# Substitutions in a nanobody designed against a DUF2007 domain-containing protein

The target was a DUF2007 domain-containing protein from Bacteroidota: METKSKLIRVFAGSEITVNLLRHELEKEGIATNVINEFEESNFRGFSTGTPYSVDLYILDTDMDKAEPIVKAFLEVNKM

The starting nanobody (VHH) had the sequence: QVQLVESGGGSVQAGGSLRLSCAASGVIDDISEMGWFRQAPGKQREFVAAIKIFLDYTYYADSVKGRFTITRDNAKNTMYLQMDSLKPEDTAVYYCNALVAQENGYPKDYWGQGTQVTVSS

Residues are numbered sequentially along each chain, not by an antibody scheme. In the starting complex, the nanobody's CDR1 and CDR3 lay along the target's N-terminal stretch from Lys4 to Arg9, with CDR3 also reaching target Ile35 and Tyr57. CDR2 met a helical surface formed by target Met63, Glu67, Lys71 and Leu74, while the framework rested against target Phe43, Gly45 and Phe46.

All structures and outcomes here were predicted rather than measured, and real binding may differ. Each candidate was made from, and compared with, the best design at that point, called the parent. Substitutions always refer to the binder.

## 1. Q102R

The Q102R candidate ranked lower than the starting design. In CDR3, Gln102 only grazed target Lys6 and Leu7, and arginine did no more. Binder Arg45 gained packing against target Phe46, so the contacts did not explain the decline, although extra positive charge near a lysine may have been unhelpful.

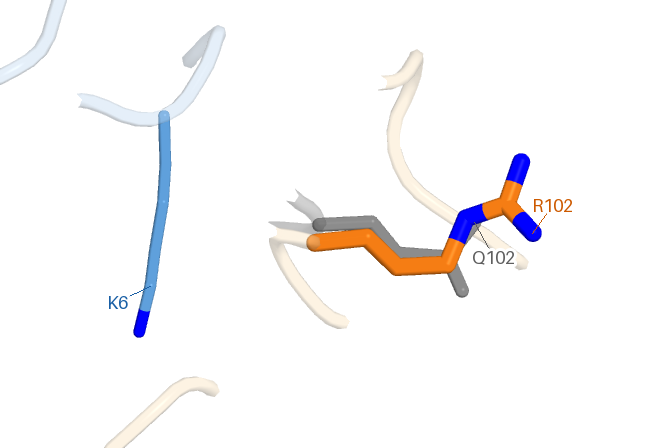
Q102R beside target Lys6, with the old side chain in gray, the new one in orange and the target in blue. Each close-up shows one of several predicted models, with close polar atoms joined by dashes; a bond that most other predictions lack is treated as absent in the text.

## 2. Y59W/L99D/A101F

Together, Y59W/L99D/A101F were computed to be strongly unfavorable, leaving no reliable model of the complex. In the parent, CDR3 residues Leu99 and Ala101 packed against target Arg9 and Lys6, respectively, and Tyr59 of CDR2 lightly touched target Met79. The larger aromatic rings may have crowded the interface, or the new charge may have disturbed CDR3, but these effects could not be separated.

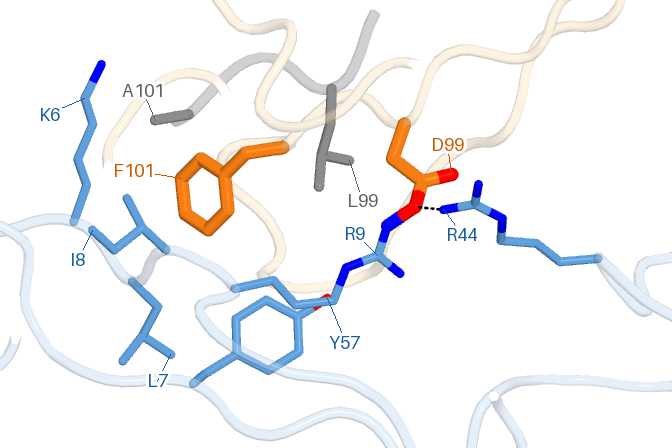
A101F and L99D near target Lys6, Leu7, Ile8, Arg9 and Arg44.

## 3. D30S

With D30S, the nanobody was expected to be a much weaker binder. Asp30 in CDR1 had packed against target Lys6 and formed a salt bridge with it. Serine is shorter and uncharged, and the candidate could not be placed on the target with confidence. This suggested that the charge pair helped to anchor CDR1.

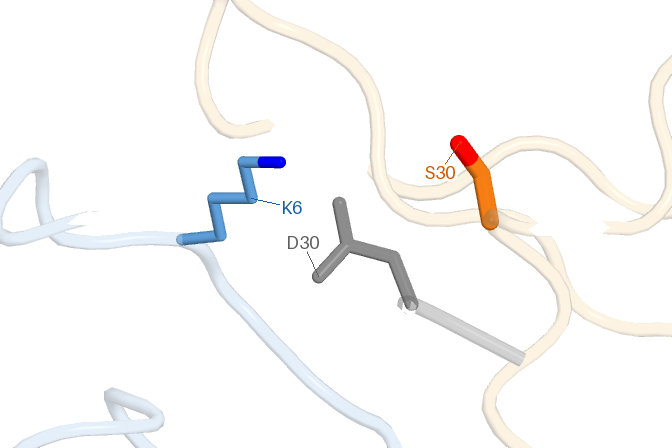
D30S and target Lys6.

## 4. K52M/F54L/Q102R

The combination K52M/F54L/Q102R ranked far higher and became the new parent. In CDR2, Lys52 had placed a positive charge close to target Arg9, whereas methionine packed against target Val10 and Met79. Leu54 kept the phenylalanine's contact with target Ile8 and added target Met63. Arg102 remained marginal, brushing target Lys6 and Leu7.

Nearby, binder Leu55 gained packing on target Val10 and Val70 but lost a backbone hydrogen bond to target Lys71. Binder Tyr59 formed a hydrogen bond to target Arg9, which binder Leu99 no longer packed against. Exchanging repulsion for hydrophobic contact at position 52 was a plausible source of the gain, though this candidate did not isolate it.

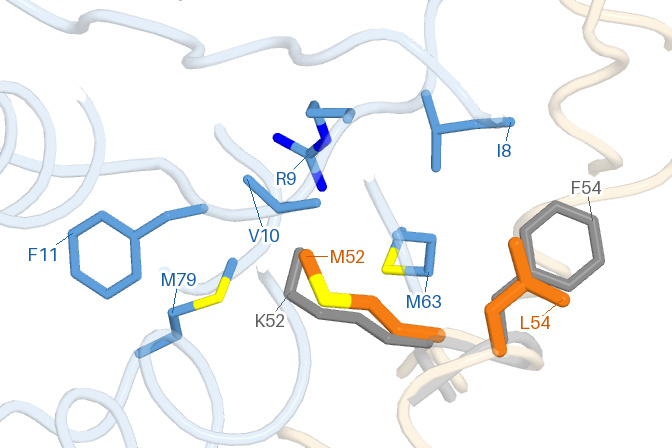
K52M and F54L among target Ile8, Arg9, Val10, Met63 and Met79.

## 5. S32D/L55T/Y57L

A much lower ranking followed S32D/L55T/Y57L, and the binding mode became uncertain. Binder Ser32 had rested on target Ile8, and binder Leu55 on target Val10, Glu67 and Val70. Binder Tyr57 had packed against target Leu74 and Met79 and hydrogen-bonded to the Met79 backbone. The substitutions brought a charge to a nonpolar contact, shortened the leucine and removed the tyrosine's ring and hydroxyl, any of which could have contributed.

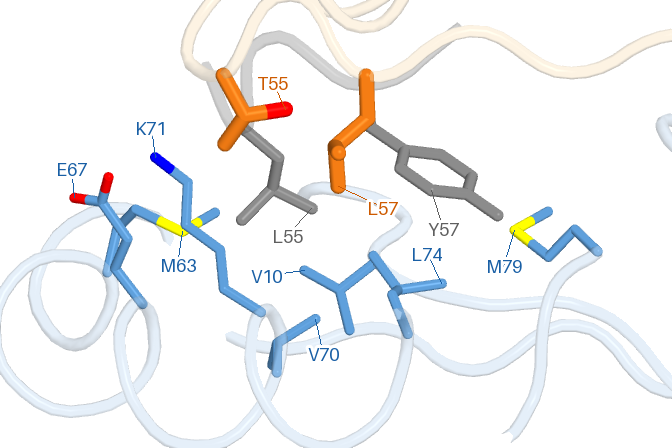
L55T and Y57L, laid onto the parent's pose, with target Val10, Glu67, Val70, Leu74 and Met79.

## 6. G105E

On its own, G105E was computed to be highly unfavorable. Gly105 in CDR3 had made only glancing contact with target Leu7, yet no trustworthy arrangement of the complex emerged with glutamate. The contacts offered little explanation. A long, charged side chain may have altered the loop just before binder Tyr106 and Pro107, which both packed on the target.

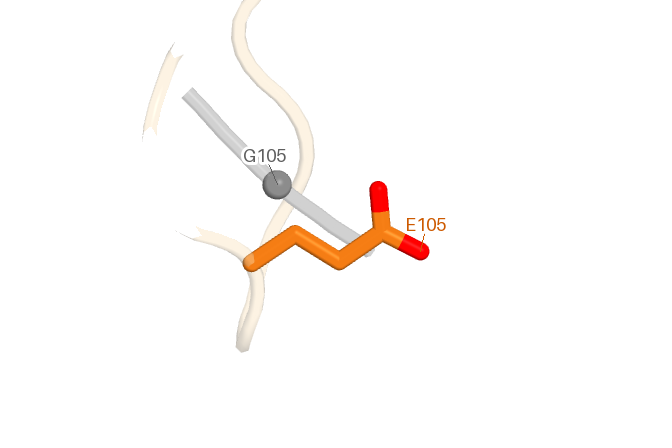
G105E, with no target residue near enough to be drawn.

## 7. L55I/Y59R/D109Y

The L55I/Y59R/D109Y candidate ranked well below the parent. The nanobody shifted, and its Ile55 lay against target Glu67 and Lys71, with a backbone hydrogen bond to the latter, giving up the leucine's contacts with target Val10 and Val70. Binder Arg59 still touched target Met79 but lacked the tyrosine's hydrogen bond to target Arg9 and its packing on target Arg44 and Gly45.

In CDR3, Tyr109 hydrogen-bonded to target Arg9 in place of the aspartate's salt bridge with target Arg44. Gains elsewhere, including a salt bridge from binder Glu103 to target Lys4, apparently did not compensate.

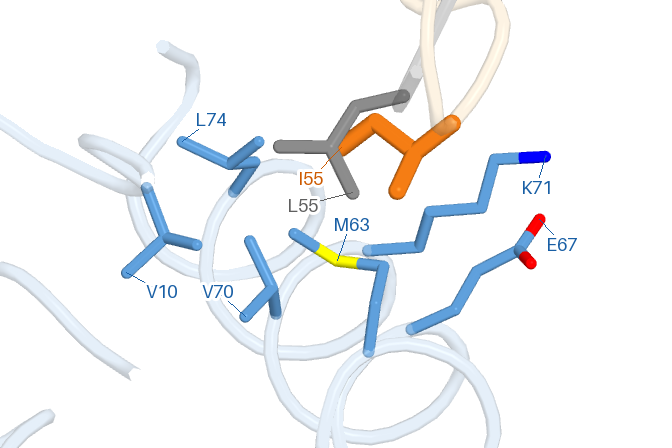
L55I with target Val10, Glu67, Val70 and Lys71.

## 8. L55G

L55G was expected to give a far weaker binder. Without the leucine side chain, this CDR2 position lost its packing on target Val10, Glu67 and Val70 and only skimmed target Met63 and Glu67. The complex rearranged, bringing binder Tyr57 against target Val70 and Lys71, while binder Met52 and Leu54 lost target Met79 and Met63, respectively. The leucine therefore seemed to seat the whole loop against the helical surface.

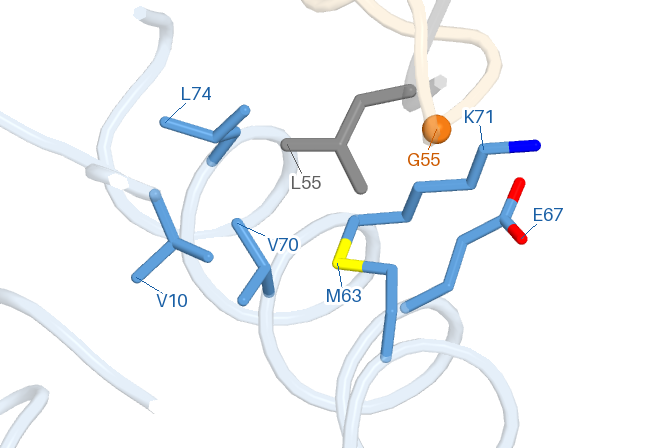
L55G facing target Val10, Met63, Glu67 and Val70.

## 9. L55P/N97R/Y106S

Introducing L55P/N97R/Y106S lowered the ranking sharply, and no dependable pose was found. Proline replaced the CDR2 leucine that lay on target Val10, Glu67 and Val70, and would also restrict the backbone. In CDR3, arginine put a like charge where Asn97 had hydrogen-bonded to target Arg44, and serine removed the Tyr106 ring from target Leu7, Ile35 and Tyr57. Each was a plausible liability.

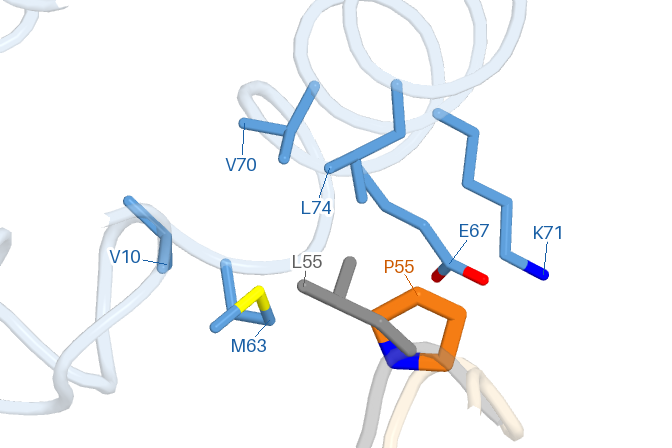
L55P, superimposed on the parent's pose, near target Val10, Glu67 and Val70.

## 10. E33D/Y57D/Y59H

The set E33D/Y57D/Y59H was computed to be very unfavorable, with the nanobody's position left unresolved. Glu33 in CDR1 had formed salt bridges with target Arg9 and Arg44, which the shorter aspartate might not reach. Binder Asp57 put a charge where a ring had covered target Leu74 and Met79, and binder His59 lacked the tyrosine's reach toward target Arg9. Their individual costs remained unknown.

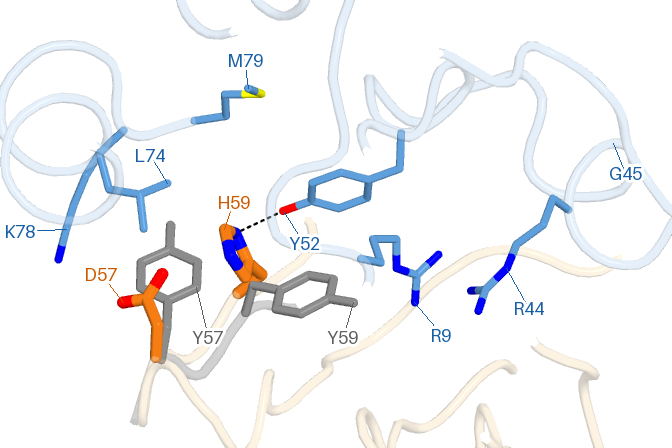
Y59H and Y57D near target Arg9, Arg44, Leu74 and Met79.

## 11. D109L

The single substitution D109L ranked far lower. Asp109 in CDR3 had formed a salt bridge with target Arg44, whereas leucine packed against target Asn42. As the nanobody moved, its Asn97 and Tyr59 lost their hydrogen bonds to target Arg44 and Arg9, respectively, and its Met52 left target Met79. The salt bridge thus appeared to hold an orientation on which other contacts depended.

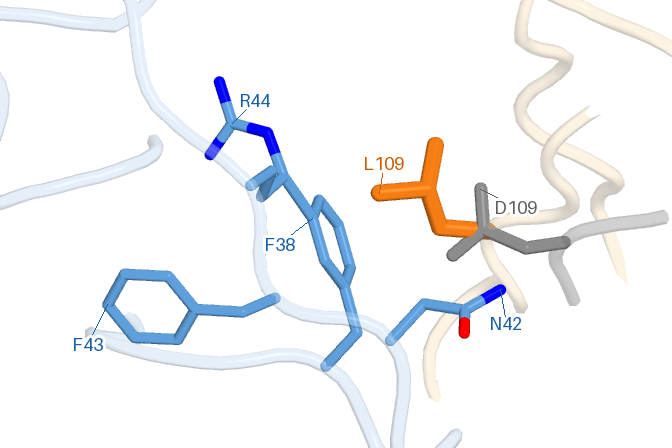
D109L beside target Phe38, Asn42, Phe43 and Arg44.

## 12. S32T/L54F/R102Q

S32T/L54F/R102Q left the ranking essentially unchanged, and the parent was retained. Binder Thr32 packed on target Ile8 as serine had, binder Phe54 kept target Ile8 but lost Met63, and binder Gln102 stayed peripheral. Binder Asn104 gained a backbone hydrogen bond with target Ser5, while some packing on target Lys6 was lost. Since positions 54 and 102 had reverted without evident cost, K52M probably supplied most of the gain in candidate 4.

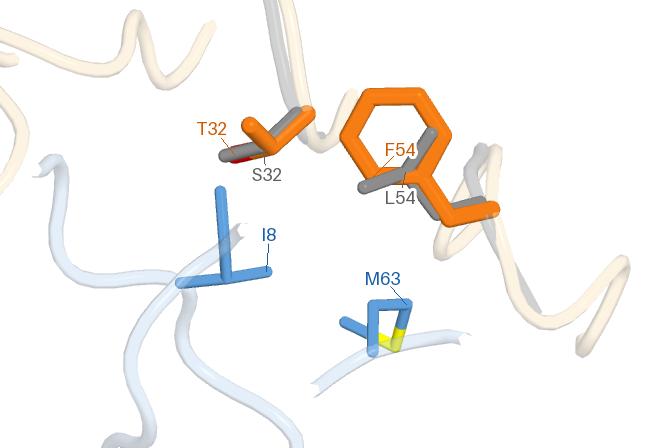
L54F and S32T with target Ile8 and Met63.

## 13. L99K

With L99K the design was expected to be a stronger binder, and it became the parent. Leu99 in CDR3 had made only faint contact with target Arg9 and Arg44. The lysine sat near the like charge of target Arg44, and binder Asn97 lost its hydrogen bond to that residue, so local contacts did not account for the improvement.

The pose also shifted, however, bringing framework Phe37 against target Thr48 and Thr50 and letting framework Arg45 hydrogen-bond to the backbone of target Ser47. The benefit may have come indirectly from this closer fit.

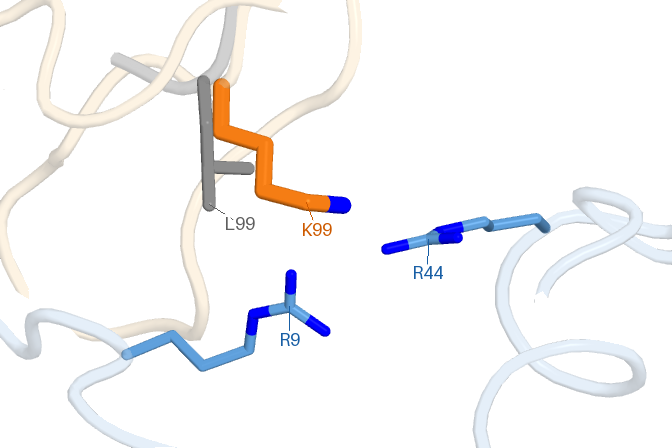
L99K near target Arg9 and Arg44.

## 14. D30Y/Y57W/D109Q

The D30Y/Y57W/D109Q candidate ranked much lower than the new parent. Binder Trp57 preserved the tyrosine's contacts with target Leu74 and Met79 and added target Phe11. However, binder Tyr30 packed on target Lys6 without a salt bridge, and binder Gln109 gave up the one with target Arg44, merely grazing target Glu40.

Framework contacts with target Ser47, Gly49 and Thr50 were also lost, and binder Lys99 came near the positive target Arg9. Given candidates 3 and 11, removal of the aspartates was the likelier cause.

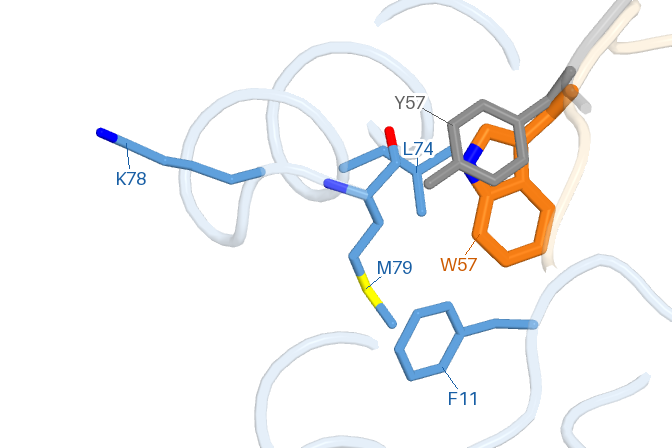
Y57W against target Phe11, Leu74, Lys78 and Met79.

## 15. G105N

G105N was computed to be roughly neutral and was not carried forward. Like glycine, the CDR3 asparagine scarcely touched target Leu7. Binder Asn104 gained a backbone hydrogen bond with target Ser5, while binder Arg45 lost its bond to target Ser47. Glycine was thus dispensable here, suggesting that glutamate's charge or length had been the problem in candidate 6, although the parents differed.

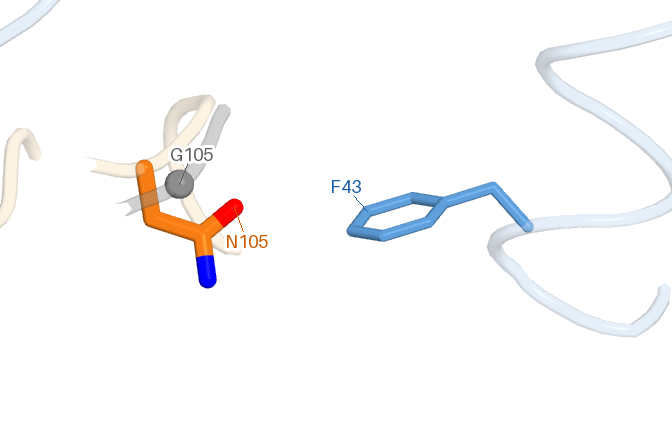
G105N and target Phe43.

## 16. M52L/P107T/D109Y

A far weaker binder was predicted for M52L/P107T/D109Y, which had no well-defined placement on the target. Binder Met52 had packed on target Val10 and Met79, and binder Pro107 on target Leu7 and Tyr57. Branched leucine might fit differently, and threonine would loosen CDR3. Tyrosine also removed the salt bridge from binder Asp109 to target Arg44, which might alone have been enough.

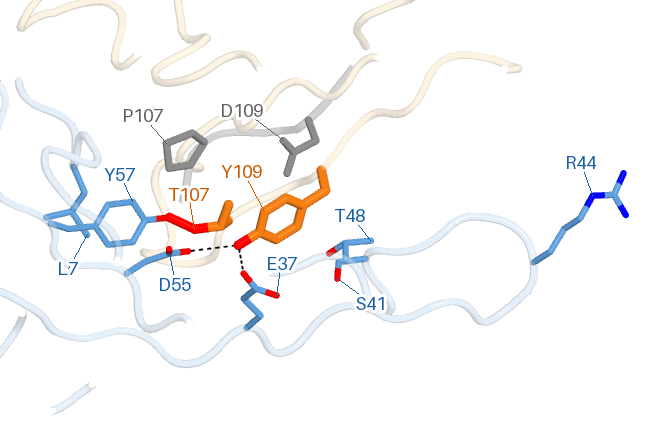
D109Y and P107T near target Leu7, Arg44 and Tyr57.

## 17. S32G

The S32G candidate ranked about level with the parent, which was kept. Glycine in CDR1 retained only a trace of the serine's contact with target Ile8, and binder Leu54 also lost its packing there. This contact seemed to contribute little, since both threonine and glycine were tolerated at position 32.

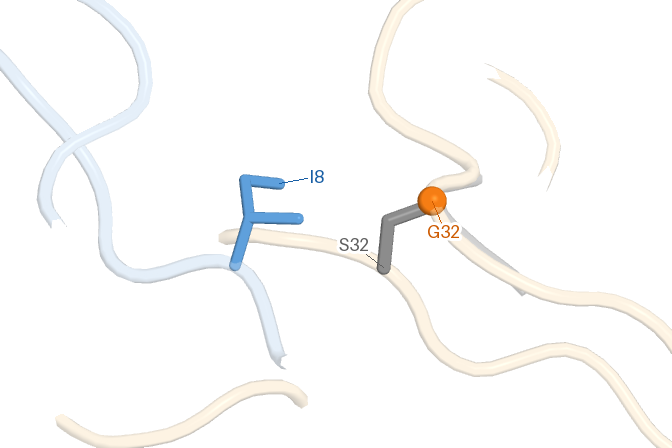
S32G next to target Ile8.

## 18. L54Y

L54Y made no appreciable difference to the ranking and was not adopted. The CDR2 tyrosine packed on target Ile8 and Met63 just as leucine had. Together with the earlier phenylalanine result, this suggested room for either an aliphatic or an aromatic side chain.

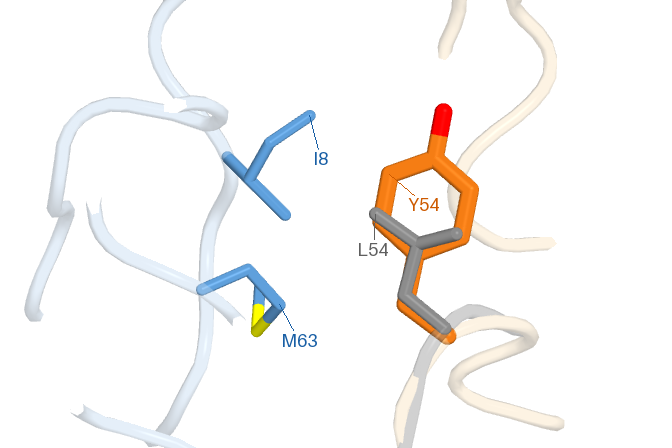
L54Y with target Ile8 and Met63.

## The resulting design and the preferences of the site

The best design was candidate 13, which carried K52M/F54L/L99K/Q102R, ranked far higher than the start and had a confidently predicted interface: QVQLVESGGGSVQAGGSLRLSCAASGVIDDISEMGWFRQAPGKQREFVAAIMILLDYTYYADSVKGRFTITRDNAKNTMYLQMDSLKPEDTAVYYCNAKVARENGYPKDYWGQGTQVTVSS

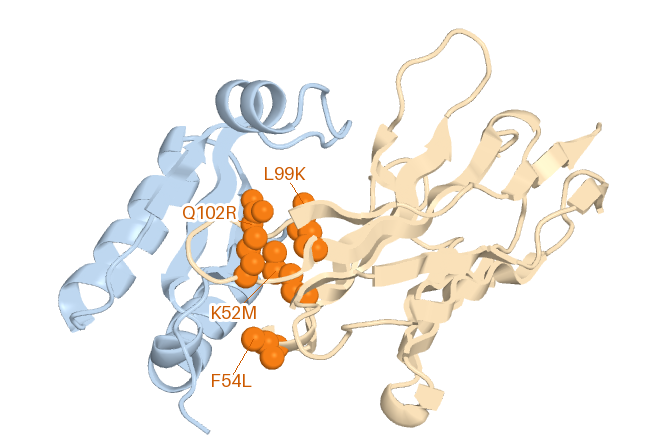
The final complex, with the target in pale blue, the binder in pale orange and side chains that differ from the start as orange spheres.

The predictions favored acidic side chains opposite the target's basic residues. Binder Asp30 paired with target Lys6 and binder Asp109 with target Arg44, and replacing either alone with an uncharged residue was very costly. Binder Glu33 paired with target Arg9, but was never changed in isolation.

In CDR2 they favored hydrophobic packing, with Met52 on target Val10 and Met79, and Leu55 on target Val10, Glu67 and Val70. Every candidate that replaced Leu55 ranked far lower. Binder Tyr57, Tyr59, Tyr106 and Pro107 supplied further ring contacts, though the evidence for them came only from combined substitutions. Binder Lys99 was preferred to leucine despite the nearby target Arg44, perhaps because the framework then fitted better against the target loop from Ser47 to Thr50.

Binder position 32 accepted small uncharged residues, position 54 accepted leucine or an aromatic ring, and Arg102 showed no benefit of its own. The predictions argued against neutralizing either anchoring aspartate, removing the side chain at position 55, placing glutamate at position 105 and, probably, keeping a positive charge at position 52 beside target Arg9.